Researcher: The target is a Rad60/SUMO-like domain-containing protein from Caenorhabditis, possibly just one domain of it. The site spans several of its strands, a helical stretch and nearby loops.

The target sequence is: MSKVEVVEEPRKLAVRVIKQNHLEIHYFIKPNTPMRLLKRQFARELAMDINKLCFLFGEHFVAFNDTAEKMGLRNLDVIRVFEIAVEQPGVYGVVQKRRTAE

The starting design, an 80-residue minibinder, is: QKELFAIFNKEEVKEAIELFLKKGPKKFEYSGPNRIVLEYKDGNVRISKYKKKKENDDVSPAAIYSYNMSLEEAKEIIKQ

Predicted structure:
């Protein structure tokens, strides 16, 4: 099938990144953009340590090497961001997943 | 509030909110270094900032930054 496609520019999609229901930033990414770039950009813009932020799409953690293609993320979909309580020395390396859509 | 001031200039925010609340429009555009818009949304105040997209990046900077606050929070900010 197909095809001779002359579409040479990758399509971009807008992702709504919402932190704790107060802050929303829209990012444009390509379907194959590694999500680590979005996570790093968001943390940089808030001047926060990326290791203190949890990124969720639905019930799934967004991994560094995920892409919109792999995750099934579509234009204007929401990634929710929450702060993680990893500052306690006695619980270093132990992070509980929060059930956060509630 | 720390997230708000990470994204927006504090002095611009205070002035924009002051003018918005005093004049009472449904939607208010503040002219500063960035295009800033304030509006009422569901009994809250939403402040938005718009930036131009950079074409060279794999993750383009957001065109829209938004922060939602209560009316009480907005009033507290202009007193700071």
């Amino acid at each position: 099938m197909s095809k001779v496609e002359v579409v040479e520019e990758p399509r971009k999609l807008a992702v709504r990144v919402i932190k704790q229901n107060h802050l929303e930033i829209h990012y444009f990414i390509k379907p194959n953009t590694p999500m680590r770039l979005l996570k790093r950009q968001f943390a940089r813009e808030l001047a926060m340590d990326i290791n203190k932020l949890c990124f969720l799409f639905g019930e799934h953690f967004v991994a560094f090497n995920d892409t919109a293609e792999k995750m099934g993320l579509r234009n204007l979909d929401v990634i929710r961001v929450f702060e993680i309580a990893v500052e306690q020395p006695g619980v270093y390396g132990v992070v509980q997943k929060r059930r956060t859509a509630e | 509030q720390k997230e708000l001031f990470a994204i927006f200039n504090k002095e611009e925010v205070k002035e924009a909110i002051e003018l918005f609340l005093k004049k009472g429009p449904k939607k208010f555009e503040y002219s500063g270094p960035n295009r800033i818009v304030l509006e009422y949304k569901d009994g809250n105040v939403r402040i938005s900032k718009y930036k131009k997209k950079k074409e060279n990046d794999d993750v383009s900077p957001a065109a829209i930054y938004s922060y939602n606050m209560s009316l009480e929070e907005a009033k507290e900010i202009i007193k700071q």

Modeller: Every structure here is predicted, and every verdict on binding is computed from those structures rather than measured.

Researcher: The first candidate changes Asn68 to Pro in the binder's fourth strand, where the asparagine makes a backbone-to-backbone hydrogen bond with target His22. How does it compare with the starting design?

Modeller: It probably falls far short, so the starting design remains the incumbent, the best so far and the basis for the next mutation. No reliable bound arrangement emerges. Proline lacks an amide hydrogen and restricts the backbone, so it likely disrupts pairing between the binder and target strands.

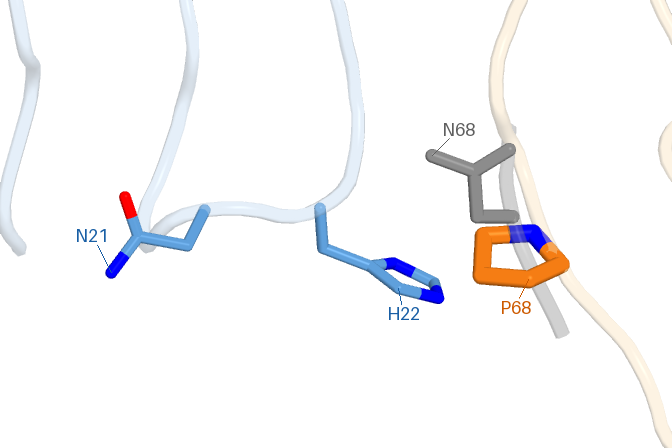
Asn68 to Pro beside target Asn21 and His22, with the old side chain gray, the new one orange and target residues blue. These views use one predicted model apiece and draw its polar contacts as dashes; the text follows the consensus of the predictions, so the two can differ.

Researcher: Binder Ala62, in the loop before that strand, rests against target His26 and pairs with its backbone. After Ala62 to Pro, how well does the candidate bind?

Modeller: Probably less well than before, so alanine stays. The proline lies against target Ile25, Tyr27 and Glu45 instead, and binder Asp58 loses its salt bridge to target Lys30. The new packing apparently cannot make up for the lost bonds.

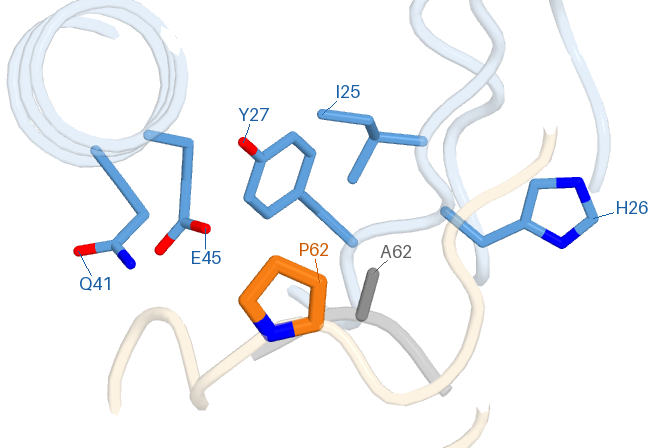
Ala62 to Pro, with target Ile25, His26, Tyr27, Gln41 and Glu45.

Researcher: Back at binder Asn68, the backbone partner of target His22, which way does affinity move with Asn68 to Thr?

Modeller: It is predicted to stay about level, and the incumbent stands. Threonine preserves the pairing and adds another hydrogen bond to His22. This suggests that the backbone matters more here than the particular side chain.

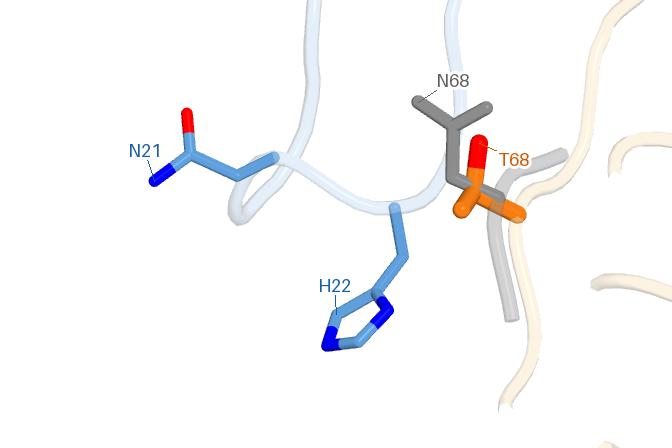
Asn68 to Thr, with target Asn21 and His22.

Researcher: Ala6, in the binder's first helix, sits against target Leu46. Is Ala6 to Arg good or bad for binding?

Modeller: Neither, by the prediction, so it is not kept. Arginine only grazes target Glu45, Leu46 and Ala47. It forms no salt bridge with the glutamate, which may be why the added charge brings nothing.

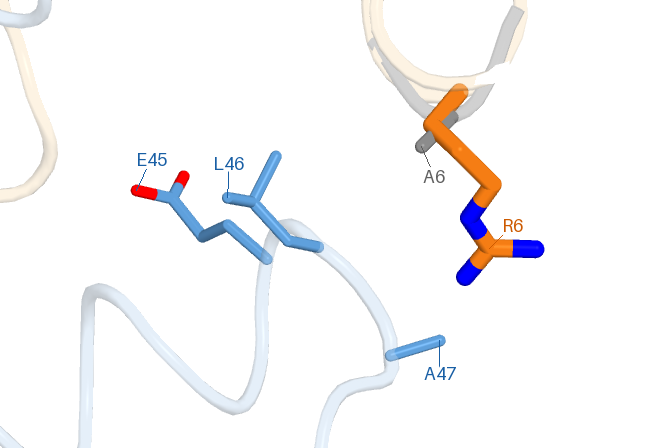
Ala6 to Arg, with target Glu45, Leu46 and Ala47.

Researcher: Binder loop residue Ser60 hydrogen-bonds to target Lys12 and pairs with the backbone of target Phe28. How does Ser60 to Asp compare with the incumbent?

Modeller: It probably matches it, and serine stays. Aspartate loses both bonds and merely brushes target Tyr27, Phe28 and Gln41, while binder Val59 leaves target Leu38. Those particular loop contacts seem dispensable.

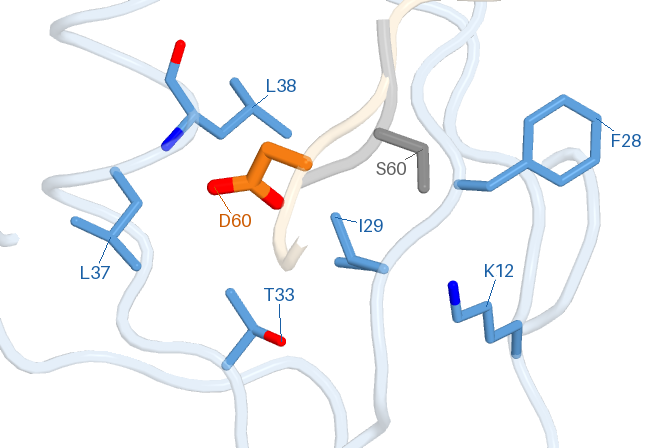
Ser60 to Asp, with target Lys12, Phe28, Ile29, Thr33, Leu37 and Leu38.

Researcher: Tyr65, on the binder's fourth strand, lies against target Ile25 and Glu45 and hydrogen-bonds to that glutamate. How well does the candidate bind after Tyr65 to Asn?

Modeller: Probably far less well, so the mutation is dropped. The binder can no longer be placed with confidence. Asparagine is likely too short and polar to cover Ile25 on the target's strand while reaching Glu45 on its helix.

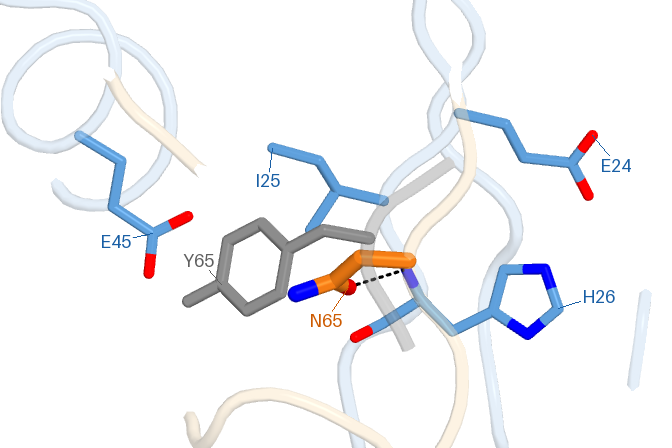
Tyr65 to Asn, with target Glu24, Ile25, His26 and Glu45.

Researcher: Next door, binder Ile64 touches target His26 and pairs with its backbone. In which direction does Ile64 to Tyr move affinity?

Modeller: Upward, in the prediction, and this candidate becomes the incumbent. Tyrosine keeps both interactions, although binder Val59 loses target Leu38 and binder Ser60 loses its bond to target Lys12. An aromatic ring may suit the histidine better than a branched aliphatic group does, but the contacts alone do not explain the gain.

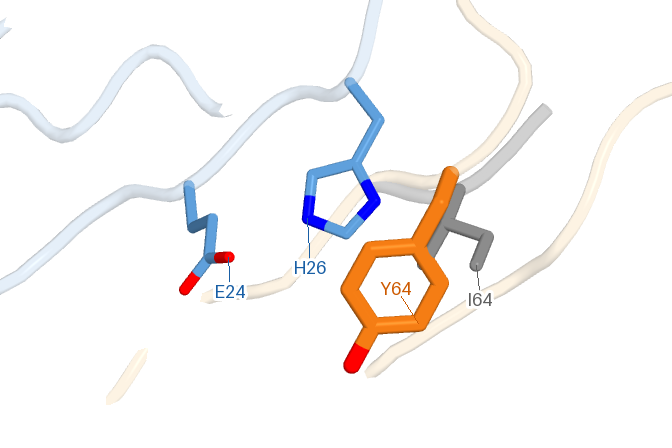
Ile64 to Tyr, with target Glu24 and His26.

Researcher: In this incumbent, binder Ala63 pairs with the backbone of target His26 and touches target Phe28. Is Ala63 to Ile good or bad for binding?

Modeller: Good, as modelled, so Ile63 is carried forward with Tyr64. It retains the backbone bond and now rests against both His26 and Phe28. The larger hydrophobic side chain probably fills space between the two rings, and its branching suits a strand.

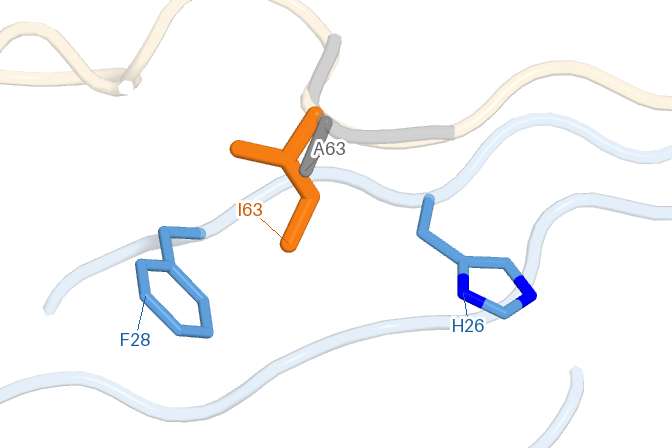
Ala63 to Ile, with target His26 and Phe28.

Researcher: Binder Asn68 still pairs with target His22. How does Asn68 to Pro fare against this updated incumbent?

Modeller: It probably underperforms by a wide margin, and asparagine stays. Proline touches His22 and has a hydrogen bond to it, but the backbone-to-backbone link is gone. Binder Asp58 gains contact with target Leu37, and binder Val59 with target Tyr27 and Leu38, yet this seems a poor substitute for intact strand pairing.

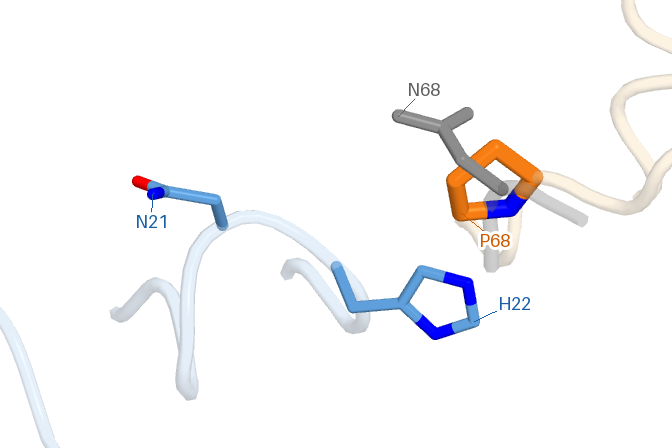
Asn68 to Pro, with target Asn21 and His22.

Researcher: Binder Tyr67, on the same strand, leans on target His22 and Leu23. After Tyr67 to Glu, how well does it bind?

Modeller: Probably much less well than before, so the incumbent holds. There is no dependable model of the bound complex. A likely cause is that glutamate puts a charge against the greasy Leu23 and removes the ring that covers it.

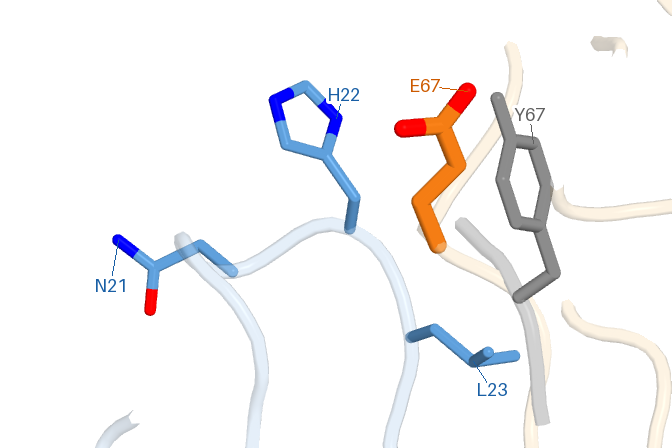
Tyr67 to Glu, with target Asn21, His22 and Leu23.

Researcher: Binder Tyr64 has its packing and backbone bond with target His26. Where does affinity go with Tyr64 to Gln?

Modeller: It is expected to stay put, so tyrosine remains. Glutamine keeps both interactions and adds a hydrogen bond to His26. A ring therefore seems unnecessary, and a fairly long side chain with a polar end may be what suits this histidine.

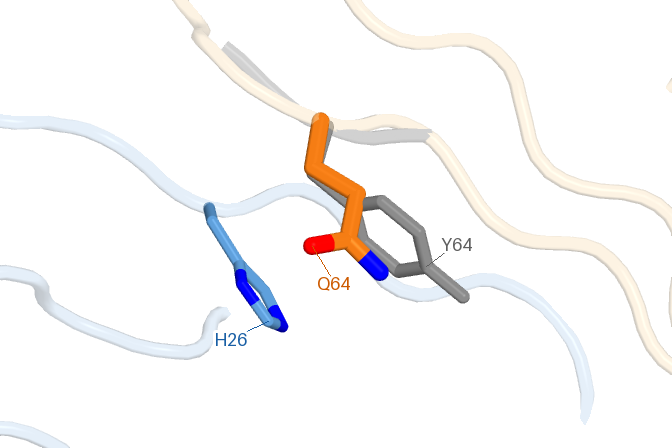
Tyr64 to Gln, with target His26.

Researcher: Returning to binder Tyr67, against target His22 and Leu23, is Tyr67 to Leu good or bad?

Modeller: Probably neither, and the incumbent is unchanged. Leucine gives up His22 but still meets Leu23. Taken with the glutamate result, that points to hydrophobic cover of Leu23 as this position's main job.

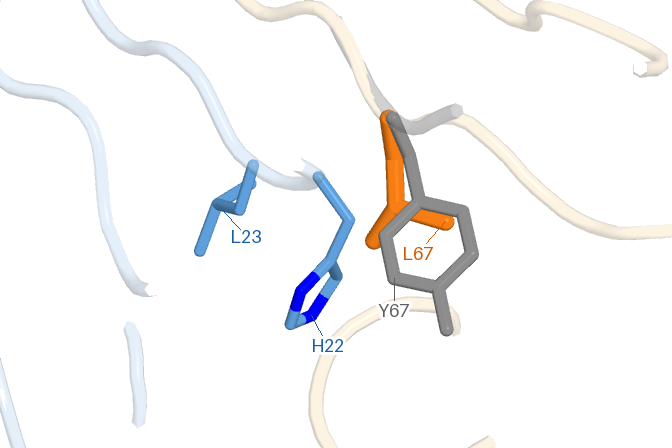
Tyr67 to Leu, with target His22 and Leu23.

Researcher: Glu3, in the binder's first helix, touches target Lys19 and forms a salt bridge with it. It also hydrogen-bonds to target His22 and sits near the like charge of target Glu83. How does Glu3 to Arg compare?

Modeller: It probably ties with the incumbent and is not adopted. Arginine turns to target Leu46 and Met48, hydrogen-bonding to the Leu46 backbone. These contacts, plus relief from charge repulsion, may offset the lost interactions.

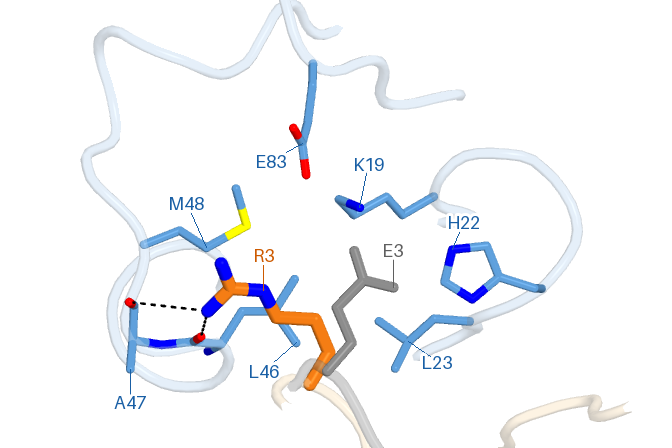
Glu3 to Arg, with target Lys19, His22, Leu23, Leu46, Ala47, Met48 and Glu83.

Researcher: On that helix, binder Ile7 nestles against target Leu23, Ile25 and Leu46. How well does the candidate bind after Ile7 to Trp?

Modeller: Probably far less well, so isoleucine stays. Tryptophan reaches the same residues, but binder Ala6 loses target Leu46, and binder Tyr65 loses its packing and hydrogen bond with target Glu45. The binder's loop gains a salt bridge to target Lys30 and contact with target Tyr27 and Leu38, without rescuing it. The bulky ring plausibly wedges the binder away from the target's helix.

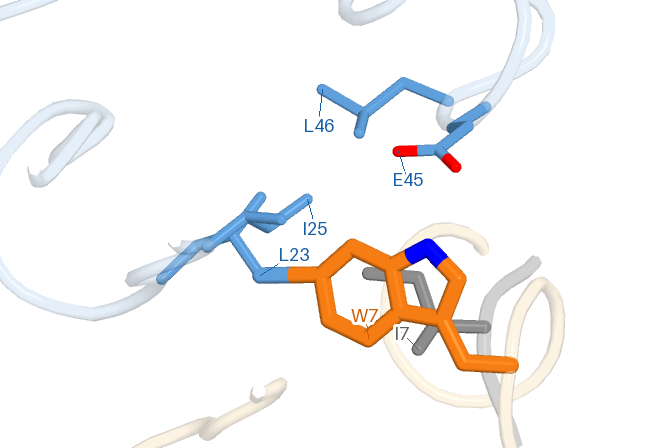
Ile7 to Trp, with target Leu23, Ile25, Glu45 and Leu46.

Researcher: Which way does affinity move with binder Tyr67 to Trp, replacing the ring that meets target His22 and Leu23?

Modeller: Hardly at all, according to the prediction, so tyrosine is retained. Tryptophan touches both residues too. This position appears to accept hydrophobic side chains of quite different sizes.

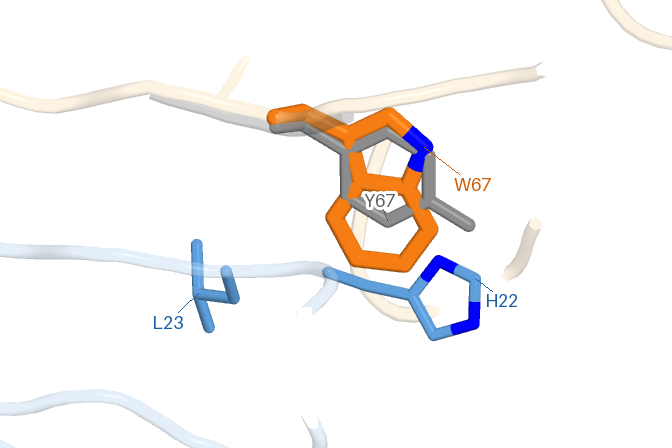
Tyr67 to Trp, with target His22 and Leu23.

Researcher: Binder Ala62 now rests against target Tyr27. Is Ala62 to Arg good or bad for binding?

Modeller: Very bad, as predicted here, and alanine stays. Arginine only skims target His26 and Phe28, and binder Ile63 loses its backbone bond and packing with His26. Binder Ile7 also trades target Leu23 for Glu45. The long, charged side chain probably cannot fit where alanine does and unsettles the start of the strand.

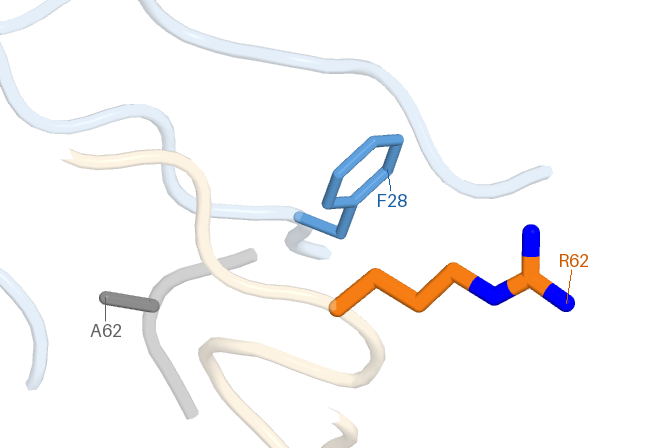
Ala62 to Arg, with target Phe28 and the old binder laid onto the new pose.

Researcher: Binder loop residue Asp57 makes only glancing contact with target Lys12. How does Asp57 to Ser compare with the incumbent?

Modeller: It probably outperforms it, so Ser57 joins Ile63 and Tyr64 in the new incumbent. Serine has no consistent contact with the target, so the contacts leave this gain unexplained. An effect on the loop's shape or charge is possible, but that is conjecture.

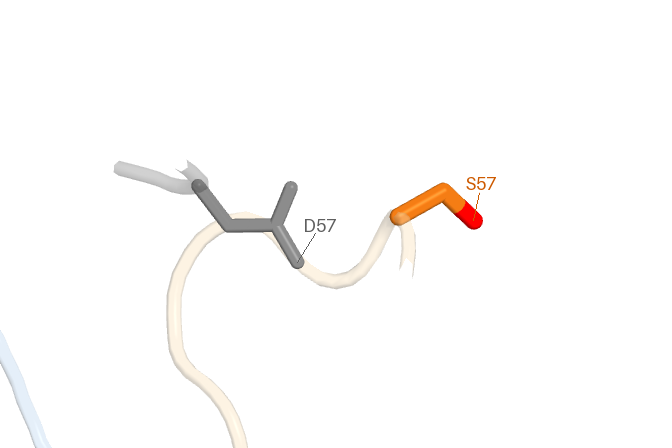
Asp57 to Ser, with the old binder laid onto the new pose and no target residue near enough to draw.

Researcher: Binder Tyr65 still touches target Ile25 and Glu45, with a hydrogen bond to the latter. After Tyr65 to Ile, how well does it bind?

Modeller: Probably less well, so tyrosine stays. Isoleucine keeps Ile25 but loses Glu45. Binder Pro61 also loses its backbone bond and packing with target Phe28, and binder Tyr67 leaves target Leu23, while the binder's loop gains polar links to target Lys12, Lys30 and Thr33. Hydrophobic contact seems to do only part of the job, with tyrosine's reach and hydroxyl likely supplying the rest.

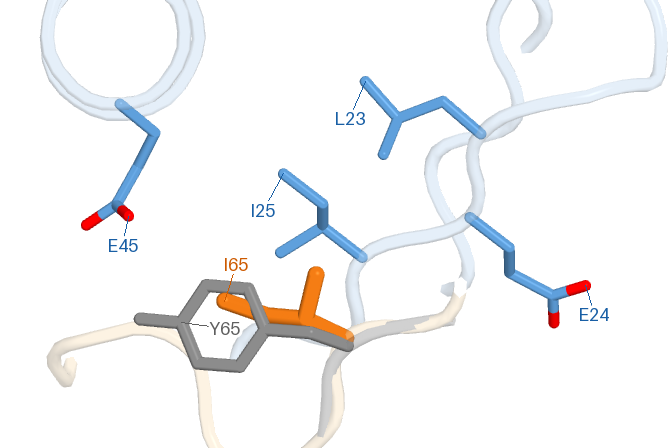
Tyr65 to Ile, with target Leu23, Glu24, Ile25 and Glu45.

Researcher: Which design comes out best overall?

Modeller: The one carrying Asp57 to Ser, Ala63 to Ile and Ile64 to Tyr. It is predicted to bind far better than the start, and its interface is modelled with confidence.

Its sequence is: QKELFAIFNKEEVKEAIELFLKKGPKKFEYSGPNRIVLEYKDGNVRISKYKKKKENSDVSPAIYYSYNMSLEEAKEIIKQ

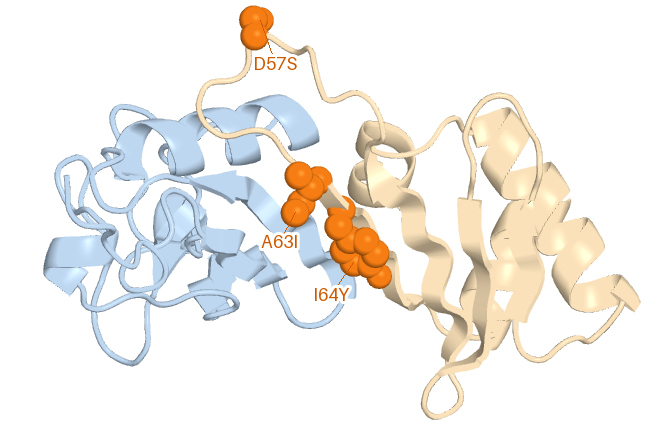
The whole final complex, with the target pale blue, the binder pale orange and side chains that differ from the start as orange spheres.

Researcher: What does this target want from a binder?

Modeller: The predictions favor a strand paired along the target's own, with binder positions 61, 63, 64, 66 and 68 making backbone bonds to target Phe28, His26, Glu24 and His22. Along that stretch of the binder, they favor a small residue at 62, a branched hydrophobic one at 63, and tyrosine or glutamine at 64. They prefer tyrosine at 65, bridging target Ile25 and Glu45, and a hydrophobic or aromatic side chain at 67, covering target Leu23.

On the binder's helix, they favor a moderately sized isoleucine at 7 against target Leu23, Ile25 and Leu46, while binder positions 3 and 6 tolerate arginine. Serine is preferred to aspartate at binder position 57, for unclear reasons.

The binder changes they disfavor are proline at 62 or 68, arginine at 62, tryptophan at 7, shorter side chains at 65 and a negative charge at 67. Extra loop contacts are not predicted to compensate when the strand pairing or the packing beside it gives way.